# Redesigning a Nanobody Against KfrA, Substitution by Substitution

The target is the N-terminal DNA-binding domain of a KfrA protein from Pseudomonas.

Target sequence: MNSNIKGAGLQELYDALLRLVNNKPERVEKGTSISFRTVALEAGKDPSLIRKDREIYAPLIADIEHYAAIQKEKSAKKNGQVTELKARNAQLRNEVERIEELWKAALARELFLLDQIDEYEQRWKKHTNVVDFVPNGSSINH

Starting nanobody, numbered sequentially along the chain: EVQLVESGGGVVQPGGSLRLSCVASRILSDDSYMAWYRQTPGNQRDWLATITSGGRANYADSVKGRFTVSRDNAKNTVYLQMNSLRPEDTALYYCRDVDTDYWGQGTLVTVSS

Predicted structure:
């Protein structure tokens, strides 16, 4: 009795699994979840082909389950990273807004001070022109 | 719950063409892979074609070149265009949502002179 021969059909299923693991599928979409159905689909076969009640598929099933778990964990880790990056992006946007408000406030203060300097310069010119409050040459005491 | 309804079956002469439709009762997900099968009395359902969420199609050798599967996600509909029909294509045709394993009730195609 020869129950251990690995046929060409089984090899096609293993090759399909490898393509999915490497995310280089030929027949399904990139990023497709690894499962019994998607391995069969990638091999160009009936998605119902791989059955748990068939002993010939037991090693293949174990490998599919193993890599499916790895893929699921990587996807969850990637989603967690996306969430963290979105939070950081929101934080940075808030910091930019805060700094812009500070910059606008600083600019407003600068314009105010420039106006005050101009006002003092005008007052200085007026005091220079009003030197003779006292007709007899006495200077304005300041 | 997804309900699938096939239509477009009928009687056609050999060499003729038919277009089957499969309408889903709910919006098909971006991940939905849809498949067509057929069944003759006393036999298991034969896989014919699968279309991925992105529109990539794969066919069984028995129908490659004669059948074309397509999808219109806006209408939640999958199509099977059958050309160059033969008497051996006479069968009850089913669509299947591969991910949820829901099946339609089938539409009968008869190819006879």

Every structure here, and every verdict on binding, comes from computer prediction and not from a laboratory measurement.

## N58D, R96Y and V98T

Can one CDR2 and two CDR3 positions change together? In the starting design, the first template, the side chain of Asn58 hydrogen-bonds to the backbone of the target's Arg27. Arg96 hydrogen-bonds to the target's Ser48 but sits near the like-charged Arg37. Val98 lies against the target's Arg37 and Pro47, and its backbone hydrogen-bonds to Arg37.

The modelled interaction gets far weaker, so the template stays. The model finds no dependable placement for the new residues. Threonine is more polar than valine, which may suit Pro47 less, but the trial can't separate the three substitutions.

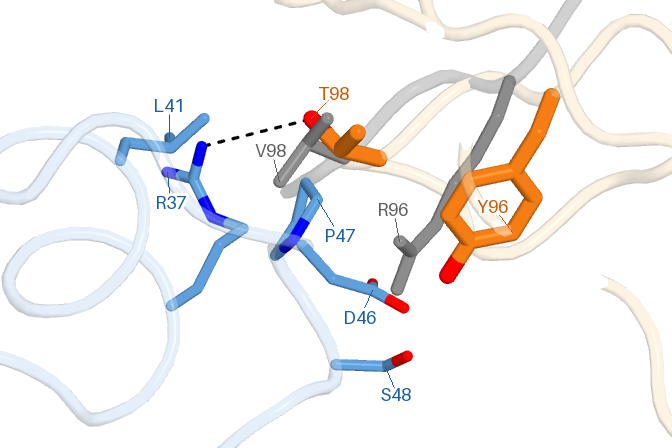
V98T and R96Y, with the old side chains in gray, the new ones in orange and the target's Arg37, Leu41, Asp46, Pro47 and Ser48 in blue. Each close-up shows one of several predicted models, with close polar atoms joined by dashes; only those that persist from model to model count as bonds in the text.

## S53G, G54I and R56H

What if three neighbors in CDR2 change? Ser53 only brushes the target's Glu29, while the backbone of Gly54 hydrogen-bonds to it. The side chain of Arg56 hydrogen-bonds to the backbone of the target's Glu26 and Val28 and rests on Arg27.

The predicted strength is essentially unchanged, and the template is kept. The binder shifts: Gly53 and Ile54 hold no lasting contact, and His56 rests on Glu29. Tyr33 trades Val28, Glu29 and Thr32 for Arg37, while Trp47 and Asn58 reach Leu41. Gains and losses may roughly cancel.

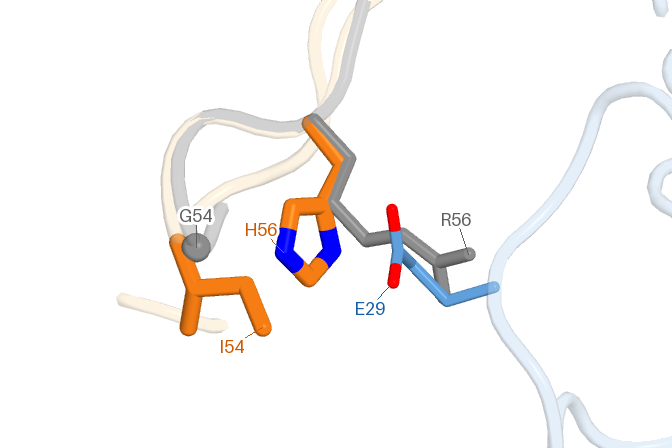
R56H and G54I near the target's Glu29, with the old binder laid onto the new pose.

## T50F, G54K and D99N

Does a large aromatic at position 50 help, alongside a lysine in CDR2 and an asparagine in CDR3? Thr50 touches only the target's Leu41. Gly54 and Asp99 each use their backbone to hydrogen-bond, to the target's Glu29 and Arg37 respectively.

This time the modelled interaction gets stronger, and the variant becomes the template. Phe50 covers the target's Arg27, Val28 and Leu41, Lys54 lies on Glu29, and Asn99 is only marginally in touch with Arg37. The larger nonpolar surface of phenylalanine is a likely contributor, though three substitutions arrived together.

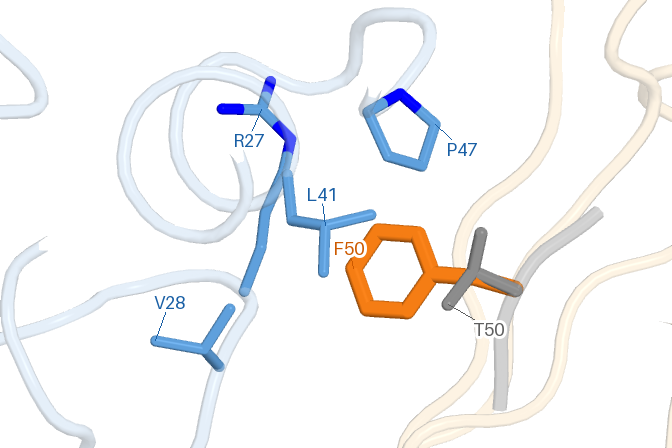
T50F beside the target's Arg27, Val28, Leu41 and Pro47.

## F50L, G55S and N58G

Could leucine stand in for Phe50, with Ser55 and Gly58 nearby in CDR2? Phe50 covers Arg27, Val28 and Leu41 of the target. Gly55 has no lasting contact, and Asn58 hydrogen-bonds to Arg27, including its backbone.

The modelled interaction becomes far weaker, leaving the template in place. No reliable pose emerges to compare. One plausible cost is at position 58, where glycine has no side chain to replace asparagine's hydrogen bonds.

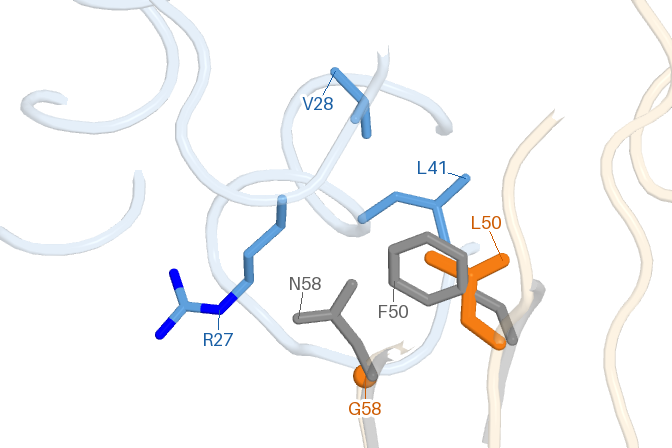
F50L and N58G near the target's Arg27, Val28 and Leu41, with the variant laid onto the earlier design's pose.

## F50T, R56S and N58T

What do three small, polar CDR2 residues do? Phe50 and Asn58 have the roles just described. Arg56 hydrogen-bonds to the backbone of the target's Glu26 and Val28 and lies on Arg27 and Glu29.

Predicted binding drops sharply, and the template remains. Thr50 touches only Leu41, Ser56 only Glu29, and Thr58 moves to Leu41 and Gly44. Tyr33 also loses Val28 and its hydrogen bonds to Thr32 and the backbone of Glu29. Threonine and serine are smaller than the phenylalanine and arginine they replace, so they probably cover too little.

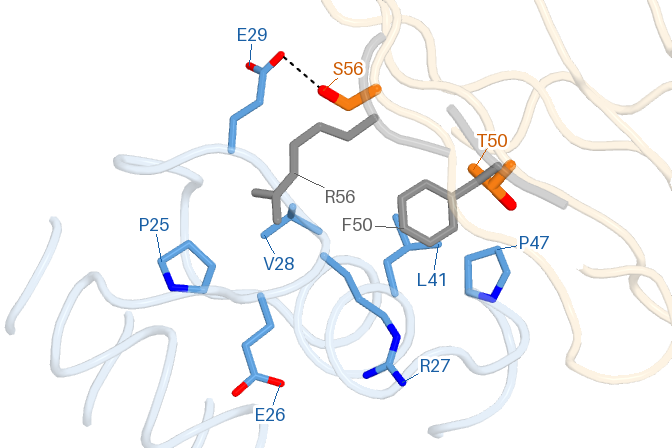
R56S and F50T among the target's Pro25, Glu26, Arg27, Val28, Glu29, Leu41 and Pro47.

## Y33W, K54H and R56H

Can tryptophan replace Tyr33 in CDR1 while two CDR2 positions become histidine? Tyr33 touches the target's Val28, Thr32 and Leu41, and hydrogen-bonds to Thr32 and the backbone of Glu29. Lys54 lies on Glu29, and Arg56 keeps its contacts with Glu26 through Glu29.

The modelled interaction is much weaker, and the template carries on. There is no settled pose to read. Tryptophan is bulkier than tyrosine and lacks its hydroxyl, which may matter here, but the histidines can't be ruled out.

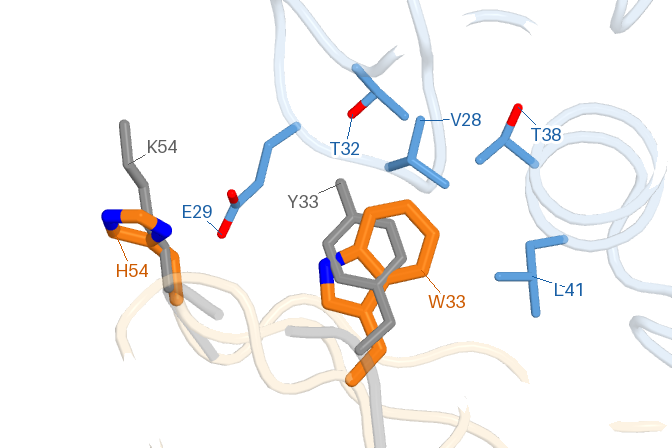
Y33W and K54H near the target's Val28, Glu29, Thr32, Thr38 and Leu41.

## Y33D, K54G and N58V

What if Tyr33 becomes a small acid, position 54 returns to glycine and Asn58 becomes valine? Tyr33 and Lys54 have the contacts above, and Asn58 still hydrogen-bonds to Arg27.

The prediction is a stronger interaction, and this variant is the new template. The binder shifts, and Asp33 forms a salt bridge with the target's Arg37. Val58 rests on Leu41, as Trp47 now does too. Phe50 leaves Val28 for Arg37 and Pro47, Gly54 has no steady partner, and Thr52 loses Glu29. The opposite charges of Asp33 and Arg37 offer a plausible reason, though not an isolated one.

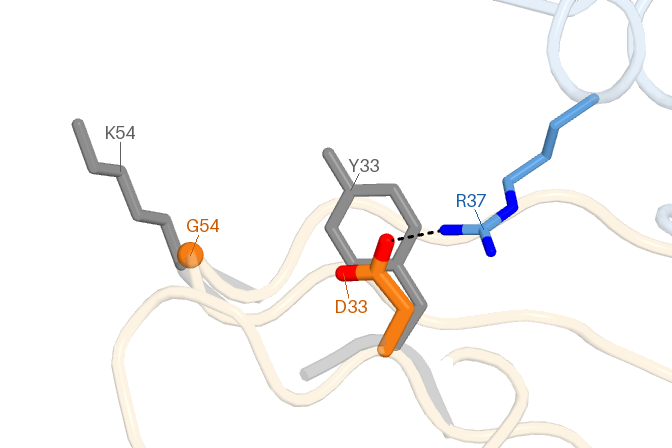
Y33D and K54G near the target's Arg37, with the old binder laid onto the new pose.

## F50R and R56S

Can the arginine in CDR2 effectively move from position 56 to 50? Phe50 covers Arg37, Leu41 and Pro47 of the target, and Arg56 forms a salt bridge with Glu29.

The modelled interaction gets far weaker, and the template holds. The new side chains have no trustworthy placement. Arg50 would bring positive charge toward the target's own Arg37, a likely source of repulsion.

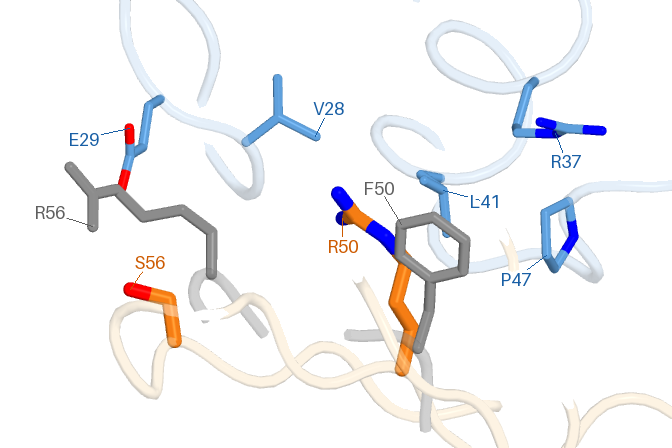
F50R and R56S near the target's Val28, Glu29, Arg37, Leu41 and Pro47.

## R56D, V98E and N99T

How does the site take two new acids and a threonine? Arg56 pairs with Glu29, Val98 lightly touches Arg37 and Ser48, and Asn99 hydrogen-bonds to Arg37.

Computed binding falls steeply, so the template is retained. No firm pose is available. Asp56 would replace an attraction to the target's Glu29 with a repulsion, which probably hurts, but the shares of Glu98 and Thr99 are unknown.

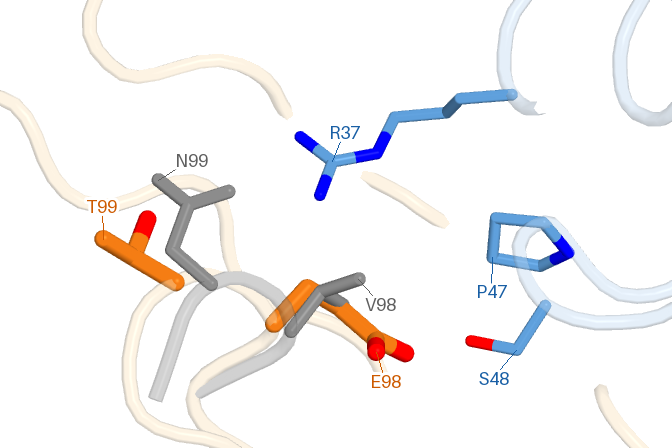
V98E and N99T near the target's Arg37, Pro47 and Ser48, with the variant laid onto the earlier design's pose.

## V58Q and V98Q

Will glutamine do in place of two valines? Val58 rests on the target's Leu41, and Val98 makes only slight contact with Arg37 and Ser48.

The modelled interaction turns out far weaker, and the template doesn't change. The model doesn't settle on a pose. Polar glutamine is probably a poorer partner than valine for nonpolar Leu41, though either substitution could be responsible.

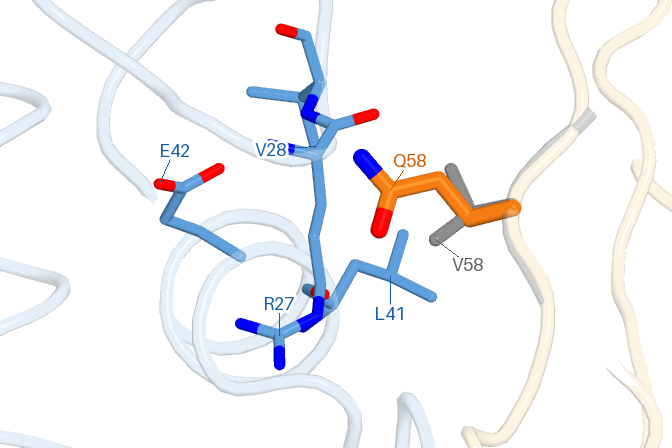
V58Q near the target's Arg27, Val28, Leu41 and Glu42, with the variant laid onto the earlier design's pose.

## R56I, R96F and N99Y

What if three polar residues become isoleucine, phenylalanine and tyrosine? Arg56 forms its salt bridge with Glu29, Arg96 hydrogen-bonds to Ser48, and Asn99 hydrogen-bonds to Arg37.

Again the interaction is predicted to be much weaker, and the template survives. The contacts can't be judged without a dependable pose. Isoleucine has no charge to pair with Glu29, one likely loss among three substitutions.

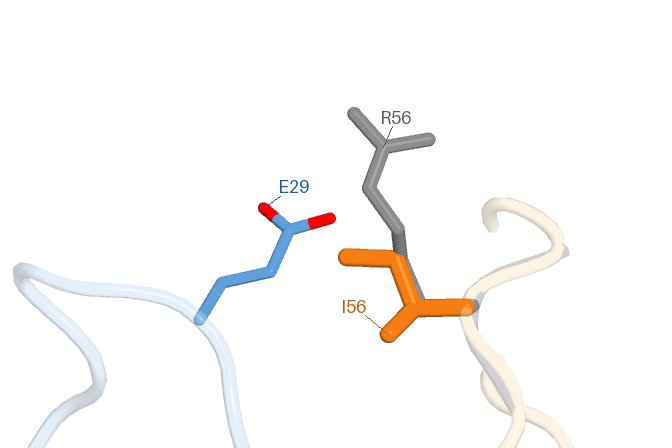
R56I near the target's Glu29, with the variant laid onto the earlier design's pose.

## F50V, V58L and V98I

Can one nonpolar side chain simply be swapped for another? Phe50 covers Arg37, Leu41 and Pro47, Val58 rests on Leu41, and Val98 grazes Arg37 and Ser48.

The modelled interaction gets far weaker, and the template stands. With no reliable pose, the contacts don't explain the drop. Valine is much smaller than phenylalanine, so lost coverage at position 50 is a reasonable suspicion.

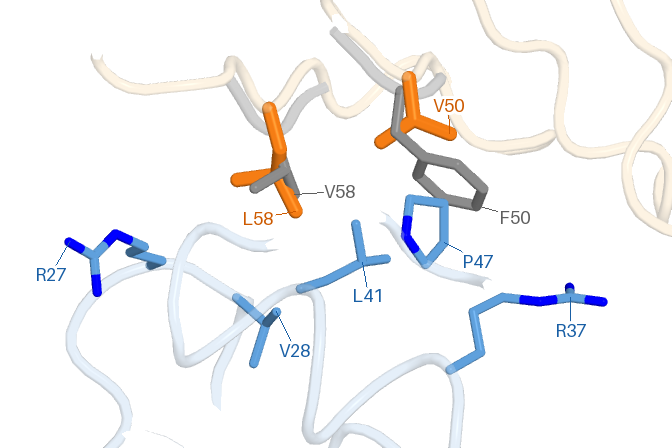
V58L and F50V near the target's Arg27, Val28, Arg37, Leu41 and Pro47.

## D33W, F50M and R96H

Does a big aromatic in CDR1 work with methionine at 50 and histidine at 96? Asp33 forms a salt bridge with Arg37, Phe50 covers Arg37, Leu41 and Pro47, and Arg96 hydrogen-bonds to Ser48.

Predicted binding is far weaker, and the template is unchanged. The pose is too uncertain to compare. Tryptophan carries no negative charge for Arg37, which may account for part of the loss.

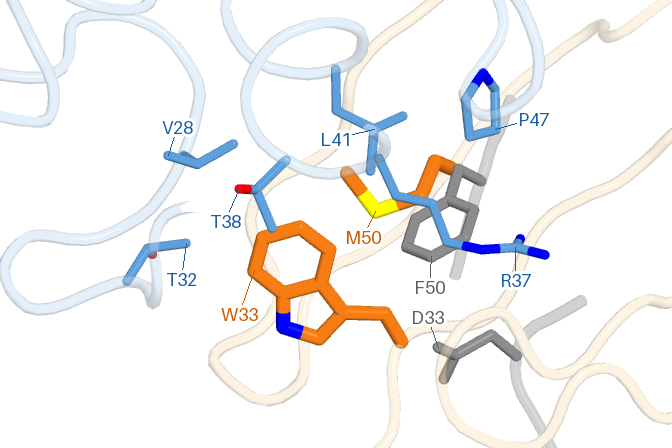
F50M and D33W near the target's Val28, Thr32, Arg37, Thr38, Leu41 and Pro47.

## D33Y and N99Q

What if tyrosine returns to position 33 while Asn99 gains a slightly longer side chain? Asp33 holds its salt bridge with Arg37, and Asn99 hydrogen-bonds to the same residue.

The modelled interaction gets weaker, so the template stays. The binder shifts, and Tyr33 recovers Val28, Glu29, Thr32 and Leu41. Gln99 reaches Arg37 through its backbone, and Thr52 and Gly54 meet Glu29 again. But Phe50 loses Arg37 and Pro47, and Trp47 loses Leu41. Giving up the charge pairing with Arg37 may outweigh the new contacts.

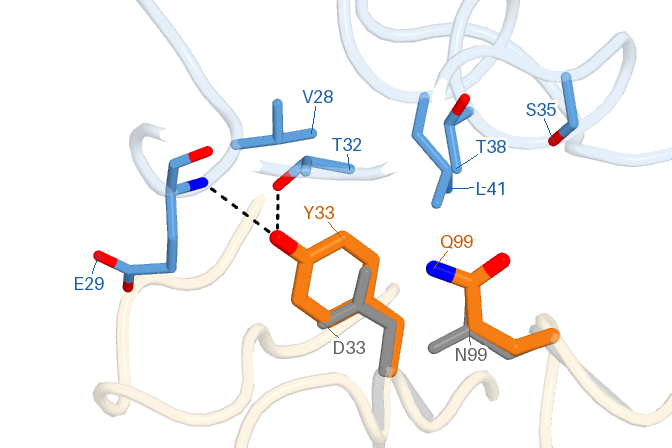
D33Y and N99Q near the target's Val28, Glu29, Thr32, Ser35, Thr38 and Leu41, with the old binder laid onto the new pose.

## T52D and V98L

Is there room for an acid at 52 and a larger nonpolar residue at 98? Thr52 has no lasting contact, and Val98 only skims Arg37 and Ser48.

The modelled interaction gets stronger, and this variant takes over as the template. Leu98 lies on Arg37 and Pro47, and its backbone hydrogen-bonds to Arg37. Asp33 also rests on Arg37, while Trp47 lets go of Gly44. Leucine's extra bulk probably helps it cover Pro47. Asp52 touches nothing steadily, so its share is unexplained.

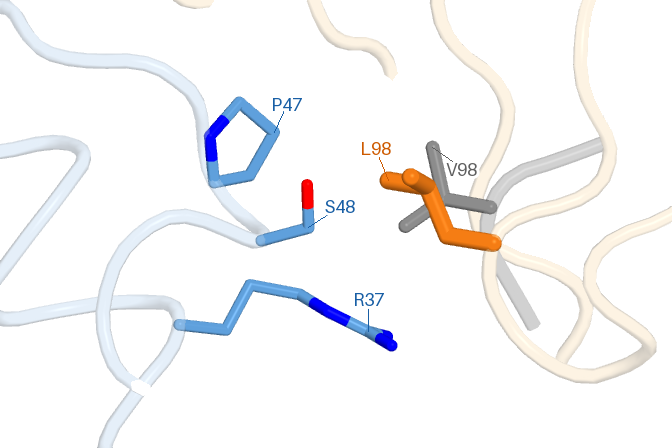
V98L near the target's Arg37, Pro47 and Ser48.

## D33Y, F50T and V58T

Can the site do without its acid and two nonpolar side chains? Asp33 pairs with Arg37, Phe50 covers Arg37, Leu41 and Pro47, and Val58 rests on Leu41.

The modelled interaction becomes far weaker, and the template is kept. Tyr33 touches Arg37 and Leu41 without a salt bridge, Thr50 keeps only Leu41, and Thr58 meets Arg27 and Leu41. Lost charge pairing and lost coverage at position 50 both fit the result.

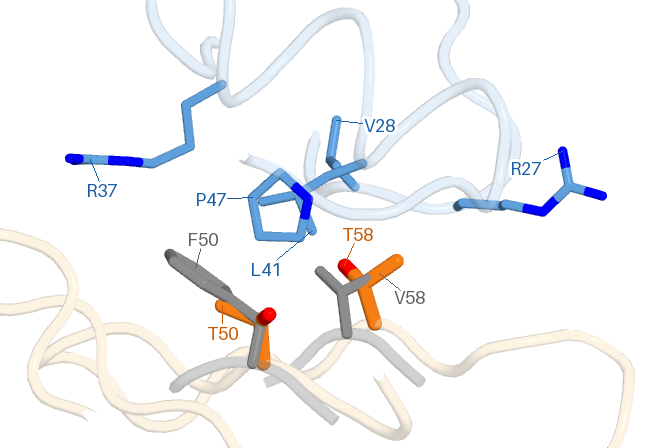
F50T and V58T near the target's Arg27, Val28, Arg37, Leu41 and Pro47.

## F50M and V58Y

Would a flexible methionine and a larger aromatic serve in CDR2? Phe50 and Val58 have the same contacts as before.

The prediction is a weaker interaction, and the template remains. Met50 still touches Arg37, Leu41 and Pro47, and Tyr58 adds Val28 to Leu41. Asn99, however, loses its hydrogen bond to Arg37, which may contribute. The contacts at the two substituted positions don't explain the decline.

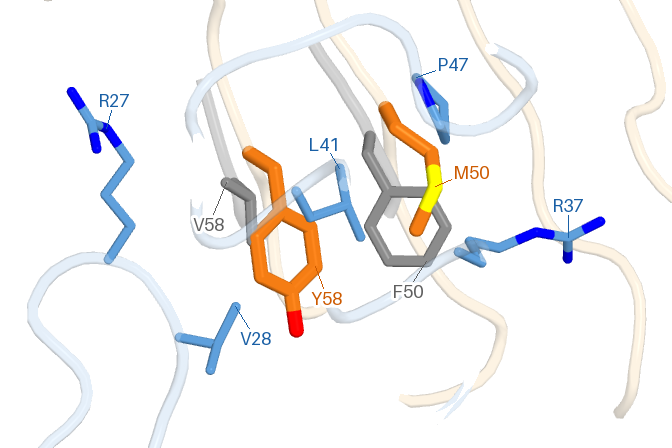
F50M and V58Y near the target's Arg27, Val28, Arg37, Leu41 and Pro47.

## The final design

The best design is the template set by T52D and V98L. Its modelled interaction is far stronger than the starting design's, with moderate confidence in the predicted interface. It differs from the start by Y33D, T50F, T52D, N58V, V98L and D99N.

Final nanobody: EVQLVESGGGVVQPGGSLRLSCVASRILSDDSDMAWYRQTPGNQRDWLAFIDSGGRAVYADSVKGRFTVSRDNAKNTVYLQMNSLRPEDTALYYCRDLNTDYWGQGTLVTVSS

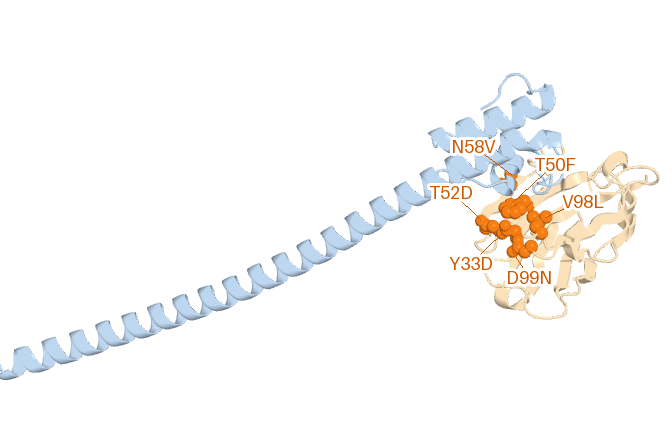
The whole final complex, with the target in pale blue, the binder in pale orange and the side chains that differ from the start as orange spheres.

## What this target wants from a binder

The predictions favor a binder that answers the positive charge of the target's Arg37 and covers the nonpolar surface of Leu41 and Pro47. In this pose, position 33 favors a small acid; tyrosine and tryptophan both fared worse there, always with other substitutions.

Position 50 favors phenylalanine. Leucine, valine, methionine, threonine and arginine all came with weaker predictions, again in company, so size alone is not a proven rule. Position 58 favors valine against Leu41, and position 98 favors leucine against Arg37 and Pro47. Polar replacements did poorly at both, but so did the trial carrying Leu58 and Ile98, so a nonpolar side chain may not be enough.

Around these, the predictions favor keeping Arg56 for Glu29, Arg96 for Ser48 and Asn99 for Arg37. Histidine at 56 was neutral only in the starting design's setting. The unchanged framework residues Tyr37, Trp47 and Asp61 also contribute, meeting Asp46, the stretch from Lys45 to Pro47 along with Leu41, and Arg27.

The things to avoid are extra positive charge near Arg37, negative charge near Glu29, and small polar residues where Phe50 sits. Because every trial combined substitutions, these are leanings to test one at a time.